The target is glutathione peroxidase from Erythrobacter.

Target sequence: MSDEKSNDVPPDHLSVNPRSPAFDAEVLQRGVGIRFKDRVRTDIEEYSISEGWVRVQAGKTVDRKGQPLTIKLTGPVEAWYEDLGDNPPVAKKE

Starting nanobody, numbered sequentially along the chain: EVQLVESGGGLVQAGESLRLSCAASGSISSIAMWGWYRQPPGKQREGVAAIYEDGLITYAESVKGRFAISKANAKNTVYLQMNSLRPEDTAVYYCKVASIGYMYWGQGTQVTVSS

Structure prediction before any mutation:
């Protein structure tokens, strides 16, 4: 059986938008750390580890409904829970 | 890099109201979730209320109808209006902010409700 700690990782797909099917309030409340293309990021609106992308706000730009526009950036994504302290298990492709 | 400052706690009589505030400062691009949590004496910290990016709000069953969460985006501040307070609401109240990429807690503010 695998170690419980090594299995406590964020989901493959997560969005901050409550209308997204990838929204998960319990996950968001724990805090999710993200490394994208080897840099820690704090501006992520959505990610997919298996598909290798993140979405970030396009500056202050908004759509016709006044909602922030996002752009999709492709690259390797790693994620971990922020509430696990030092050296949390990391989700990544492979 | 993000600091949360809670205020508004104190000692009140049962049936009275308090309003808590939590102001976020520092480098913040967006906040996906503002939350209020509380830790009653001798108990684990528990969720009280949360407000999410598009205005979705959740409450613990024990506070529905008595507490109201709101936010002022221009001030990077979230509020918790606490009405009809009961001795069971006595706790240290914490603010939390979270998004994809970060999570920060405030230091907490004491709320004491005497009978």
């Amino acid at each position: 059986m695998s170690d419980e700690k090594s299995n406590d990782v964020p989901p493959d797909h997560l969005s901050v938008n409550p209308r997204s099917p990838a929204f998960d309030a319990e996950v968001l409340q724990r805090g999710v750390g993200i490394r994208f293309k080897d840099r820690v990021r704090t501006d992520i609106e959505e990610y997919s580890i298996s598909e290798g992308w993140v979405r970030v706000q396009a500056g202050k730009t908004v759509d016709r409904k006044g909602q922030p526009l996002t752009i999709k950036l492709t690259g390797p994504v790693e994620a971990w829970y922020e509430d696990l302290g030092d050296n949390p298990p990391v989700a990544k492709k492979e | 890099e993000v600091q949360l400052v809670e205020s508004g706690g104190g000692l009140v009589q049962a049936g009275e109201s308090l309003r808590l505030s939590c102001a976020a400062s520092g480098s913040i691009s967006s906040i996906a979730m503002w939350g209020w949590y509380r830790q009653p004496p001798g108990k684990q910290r528990e969720g009280v209320a949360a407000i999410y990016e598009d205005g979705l709000i959740t409450y613990a069953e024990s506070v529905k109808g008595r507490f109201a969460i709101s936010k002022a985006n221009a001030k990077n501040t979230v509020y918790l209006q606490m009405n009809s307070l009961r001795p069971e609401d006595t706790a240290v109240y914490y603010c939390k902010v979270a998004s994809i990429g970060y999570m920060y807690w405030g230091q907490g503010t004491q709320v004491t409700v005497s009978s």

All structures and binding changes here come from computational prediction, not from laboratory measurement.

## Candidate 1: A32T

Changing Ala32 in the binder's CDR1 to threonine gives a candidate predicted to bind far worse. The alanine rests against target Val16, whereas the variant has no reliable pose. A branched, more polar side chain may not fit there. The starting design remains the parent sequence.

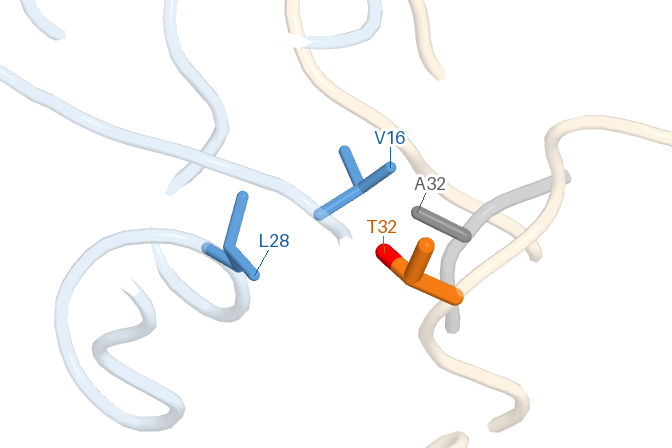
A32T beside target Val16 and Leu28, with the old side chain in gray, the new one in orange and target residues in blue. In every panel, a dashed line is a polar contact in that particular model; only those that persist from model to model count as bonds in the text.

## Candidate 2: G55Y

With G55Y in CDR2, the nanobody is predicted to bind better. Glycine makes no lasting target contact, while tyrosine reaches target Pro18 and Arg19. Binder Asp54 leaves Pro18, but binder Glu53 now meets target Val16 and Pro18, and binder Met103 meets target Arg30. Aromatic rings pair well with proline and arginine, which may explain the gain. This becomes the parent sequence.

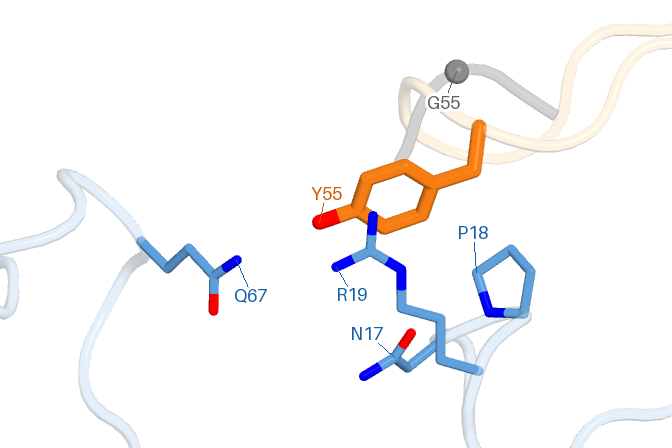
G55Y with target Asn17, Pro18 and Arg19.

## Candidate 3: Y55F

Y55F, at the same binder position, is predicted to bind about as well as the parent sequence. Phenylalanine covers target Pro18 and Arg19 as tyrosine does, suggesting that the hydroxyl adds little. Tyr55 stays.

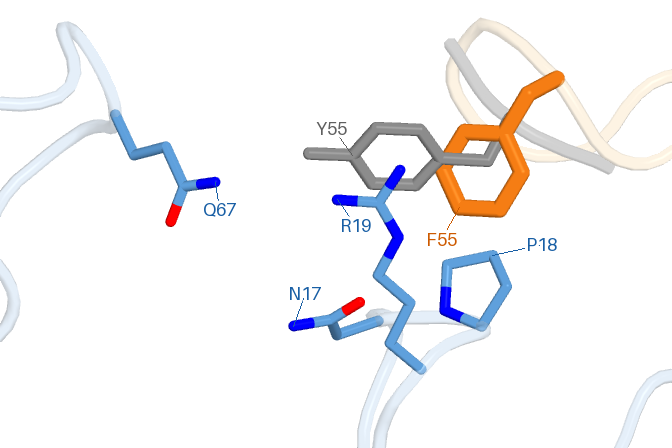
Y55F near target Pro18 and Arg19.

## Candidate 4: S30D

The CDR1 change S30D leaves predicted binding essentially unchanged. Binder Ser30 hydrogen-bonds to target Glu45. Aspartate puts a negative charge near that glutamate, but also touches and hydrogen-bonds to target Gln57. These effects may cancel, or the position may matter little. The change is not kept.

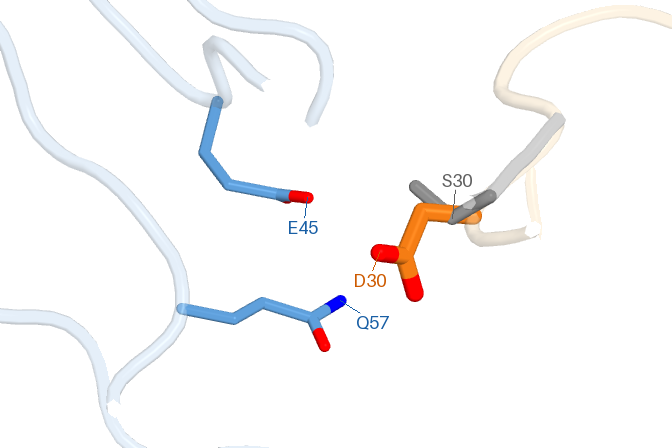
S30D with target Glu45 and Gln57.

## Candidate 5: L56M and Y102S

A candidate combining L56M in CDR2 with Y102S in CDR3 is predicted to bind far worse. Methionine retains leucine's contacts with target Pro18 and Phe23. Binder Tyr102 only grazes target Gly31, Val32, Thr42 and Glu82, and serine brushes Val32 alone. Hydrogen bonds from binder Ser30 to target Glu45 and from binder Tyr37 to target Gln29 also vanish. The modest differences at the changed positions do not explain so large a drop, and neither change is kept.

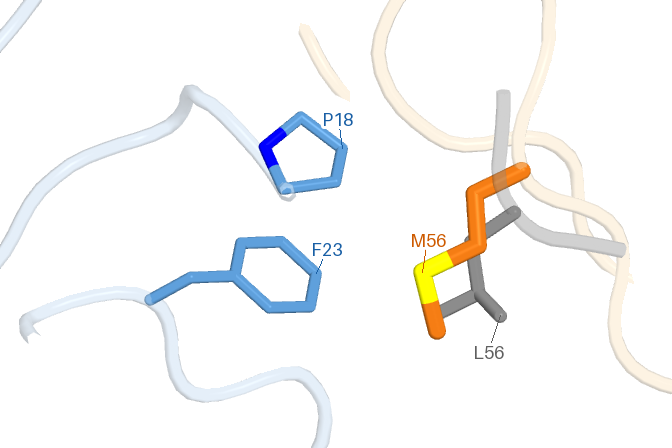
L56M beside target Pro18 and Phe23.

## Candidate 6: Y55E and M103K

When Y55E in CDR2 accompanies M103K in CDR3, the nanobody is predicted to bind far worse. Glutamate gives up the tyrosine's contacts with target Pro18 and Arg19, although binder Asp54 forms a salt bridge with Arg19. Binder Met103 lies along target Arg30, Gly31, Glu82 and Asp83, while lysine merely skims Arg30 and Glu82. Both charged replacements lose packing, so either could be responsible. The parent sequence stands.

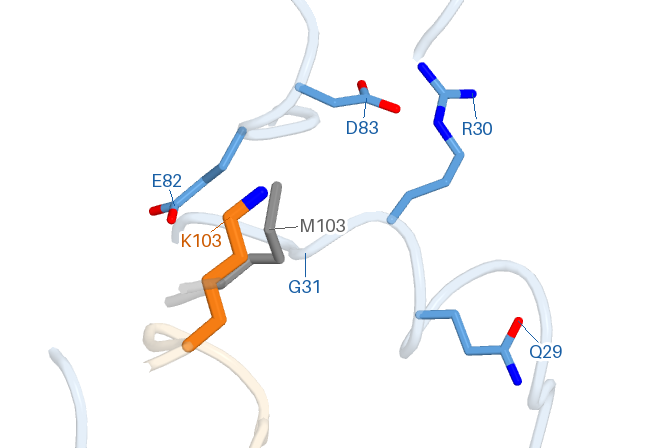
M103K among target Arg30, Gly31, Glu82 and Asp83.

## Candidate 7: Y52F and S99A

Y52F in CDR2 plus S99A in CDR3 is predicted to bind worse. Phenylalanine keeps the tyrosine's contacts with target Phe23 and Ala25 and adds Leu28 and Gln29. Binder Ser99 lightly touches a patch including target Val16, Val32 and Ile44, of which alanine reaches only Val32. Binder Tyr37 also loses its hydrogen bond to target Gln29. Either missing hydroxyl might matter, but the contacts give no clear cause. Both changes are dropped.

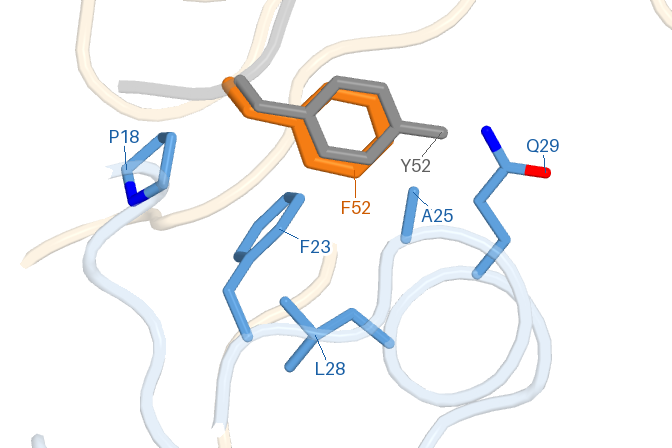
Y52F with target Phe23, Ala25, Leu28 and Gln29.

## Candidate 8: E53M and Y55G

Making E53M and Y55G together in CDR2 gives about the same predicted binding as the parent sequence. Methionine touches target Val16 and Pro18 as glutamate does, without placing a like charge near target Glu45. Glycine forfeits the ring's contacts with target Pro18 and Arg19, and binder Asp54 returns to Pro18. Since Tyr55 helps when introduced alone, methionine may be offsetting its loss, though E53M is not tested separately. The parent sequence is retained.

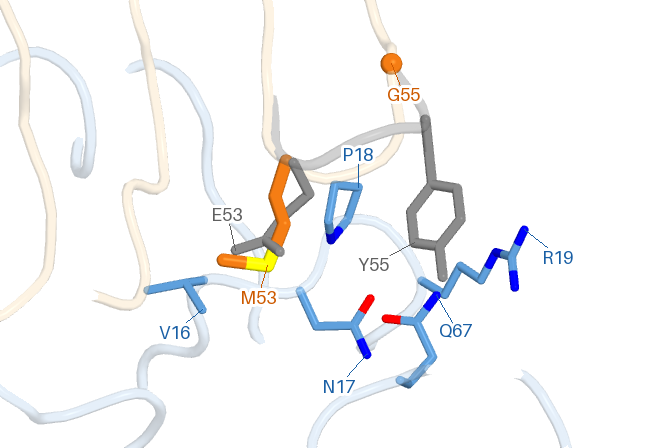
E53M and Y55G near target Val16, Pro18 and Arg19.

## Candidate 9: S29H

For S29H in CDR1, the prediction is no real change in binding. Binder Ser29 hydrogen-bonds to the backbone of target Thr42, whereas histidine only brushes target Gln57. That bond appears dispensable. Ser29 stays.

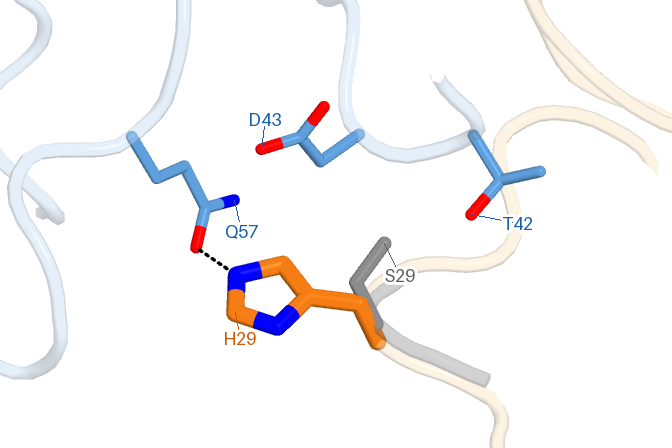
S29H with target Thr42, Asp43 and Gln57.

## Candidate 10: K96R and A98R

Introducing K96R and A98R into CDR3 yields a candidate predicted to bind far worse. In the parent sequence, binder Lys96 hydrogen-bonds to the backbone of target Gln29, and binder Ala98 sits at the edge of target Leu28, Gln29 and Gly31. The variant cannot be placed with confidence. Arginine may be too bulky beside this target helix, but the changes cannot be judged individually, and neither is kept.

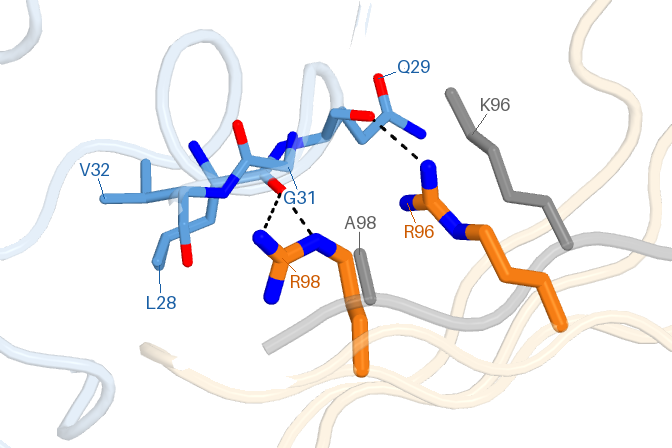
K96R and A98R beside target Leu28, Gln29 and Gly31.

## Candidate 11: S30K and E53Q

S30K in CDR1 with E53Q in CDR2 is predicted to bind much like the parent sequence. Lysine replaces serine's hydrogen bond to target Glu45 with a salt bridge. Glutamine removes the like charge near Glu45, keeps the contacts with target Val16 and Pro18, and hydrogen-bonds to the Val16 backbone. Meanwhile, binder Met103 loses target Arg30 and Asp83. With aspartate also tolerated at binder position 30, charge matching here seems to count for little. Neither change is adopted.

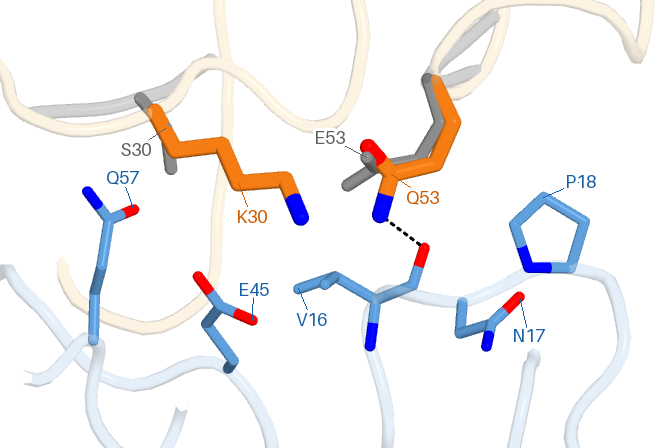
S30K and E53Q with target Val16, Pro18 and Glu45.

## Candidate 12: I100L

The CDR3 change I100L is predicted to bind far worse. Binder Ile100 nestles in a largely hydrophobic pocket formed by target Leu14, Ser15, Val16, Ile34, Ile44 and Tyr47. Leucine loses Ser15 and Ile34 and picks up Leu28, Val32, Glu45 and Glu46. Binder Met33 and Tyr37 both lose target Gln29. As the two side chains are isomers, the pocket probably selects for shape as well as hydrophobicity. Ile100 stays.

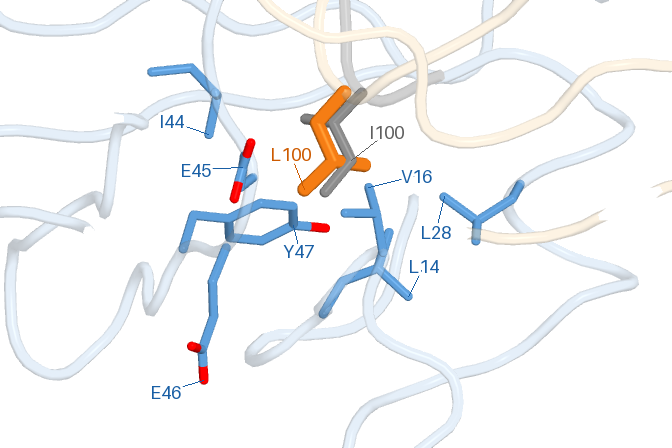
I100L among target Leu14, Val16, Ile44 and Tyr47.

## Candidate 13: E53L and I100E

Pairing E53L in CDR2 with I100E in CDR3, the candidate is predicted to bind far worse. No dependable pose emerges to compare with the contacts of binder Glu53 at target Val16 and Pro18, or of binder Ile100 in its pocket. Burying a charge among hydrophobic residues is costly, and position 53 tolerates other replacements, so I100E is the likelier cause, though it is not isolated. The parent sequence stands.

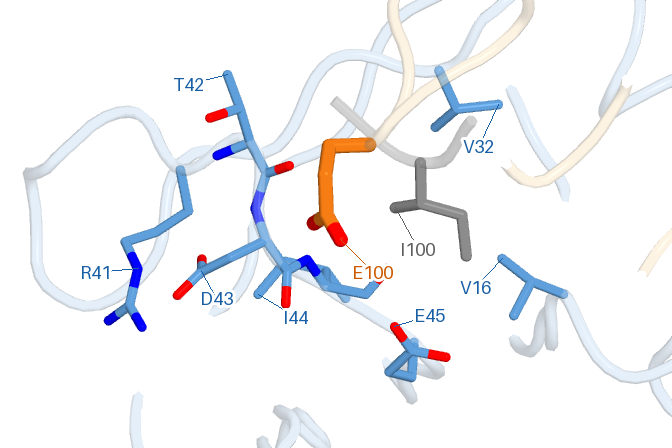
I100E laid onto the parent sequence's pose, near target Val16, Val32 and Ile44.

## Candidate 14: I31N and M33F

With I31N and M33F in CDR1, the nanobody is predicted to bind better. Binder Ile31 has no consistent target contact, while asparagine meets target Val16. Binder Met33 touches only target Gln29, while phenylalanine spans Phe23, Ala25, Leu28 and Gln29.

Binder Tyr52 gains contact with target Pro18 and a hydrogen bond to the Val16 backbone, and binder Ser99 pairs backbone to backbone with target Val32. Binder Ala32 leaves Val16, and the hydrogen bonds from binder Ser30 and Tyr37 disappear. The ring's broader coverage is a plausible benefit, but credit belongs to the pair. Both changes join Tyr55 in the new parent sequence.

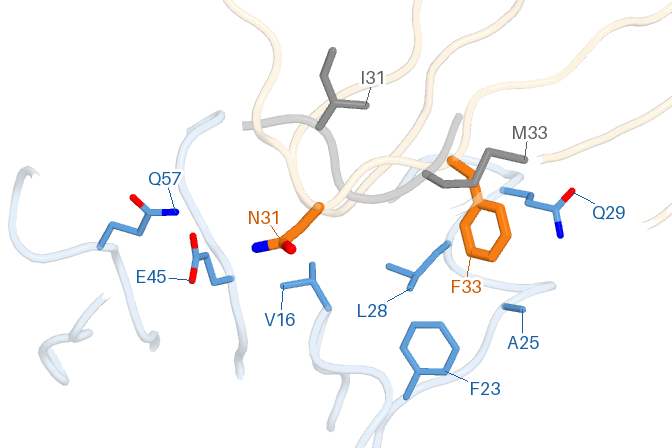
I31N and M33F with target Val16, Phe23, Ala25, Leu28 and Gln29.

## Candidate 15: Y52W and A98V

Y52W in CDR2 alongside A98V in CDR3 is predicted to bind far worse. Tryptophan still touches target Pro18 and Phe23 but lacks tyrosine's hydrogen bond to the Val16 backbone. Alanine sits against target Gln29, whereas valine only skims Leu28, Gln29 and Gly31. Binder Phe33 loses target Leu28, and binder Ser99 loses its backbone bond to target Val32. Either larger residue could be disturbing a close fit. Neither is kept.

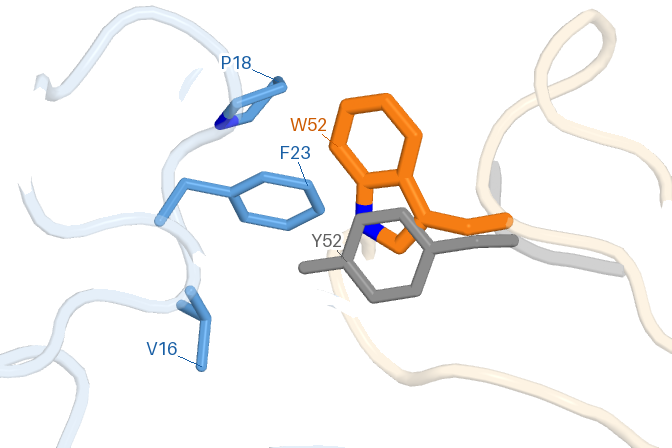
Y52W beside target Val16, Pro18 and Phe23.

## Candidate 16: I100Y and G101Y

Placing I100Y and G101Y side by side in CDR3 gives a candidate predicted to bind far worse. In the parent sequence, binder Ile100 fills its pocket and binder Gly101 forms a backbone hydrogen bond with target Val32. The variant's placement is too uncertain to read contacts. The rings may overfill the site or distort the loop, and both changes are dropped.

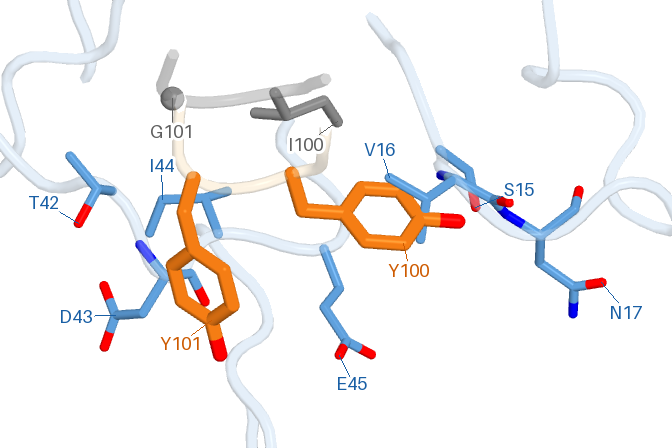
I100Y and G101Y laid onto the parent sequence's pose, near target Ser15, Val16 and Ile44.

## The resulting design

The best design is candidate 14, carrying I31N, M33F and G55Y. It has a confidently modelled interface and is predicted to bind far better than the starting nanobody.

Final sequence: EVQLVESGGGLVQAGESLRLSCAASGSISSNAFWGWYRQPPGKQREGVAAIYEDYLITYAESVKGRFAISKANAKNTVYLQMNSLRPEDTAVYYCKVASIGYMYWGQGTQVTVSS

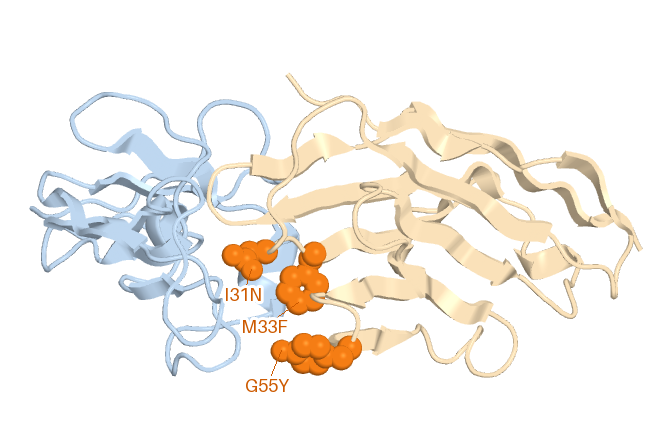
The whole final complex, with the target pale blue, the binder pale orange and the side chains that differ from the start as orange spheres.

## What this target wants

The predictions favor isoleucine at binder position 100, seated among target Leu14, Val16, Leu28, Ile34, Ile44 and Tyr47. Around it, binder Ser99 and Gly101 bond to the backbone of target Val32, Lys96 bonds to the backbone of target Gln29, and Met103 lies against target Glu82 and Asp83.

They also favor aromatic coverage: binder Phe33, introduced with Asn31, across target Phe23 and the neighboring helix, and binder Tyr52 by target Val16, Pro18 and Phe23. Tyrosine or phenylalanine suits binder position 55, although it has no steady target contact in the final model and glycine is tolerated alongside Met53. Binder positions 29, 30 and 53 accept some variety without a predicted gain.

The clearest changes to avoid are leucine at binder position 100 and threonine at 32. With less certainty, because they are tested only in pairs, the predictions disfavor charge or a ring at 100, enlarging Ala98 or Gly101, lysine at 103, and replacing Tyr52.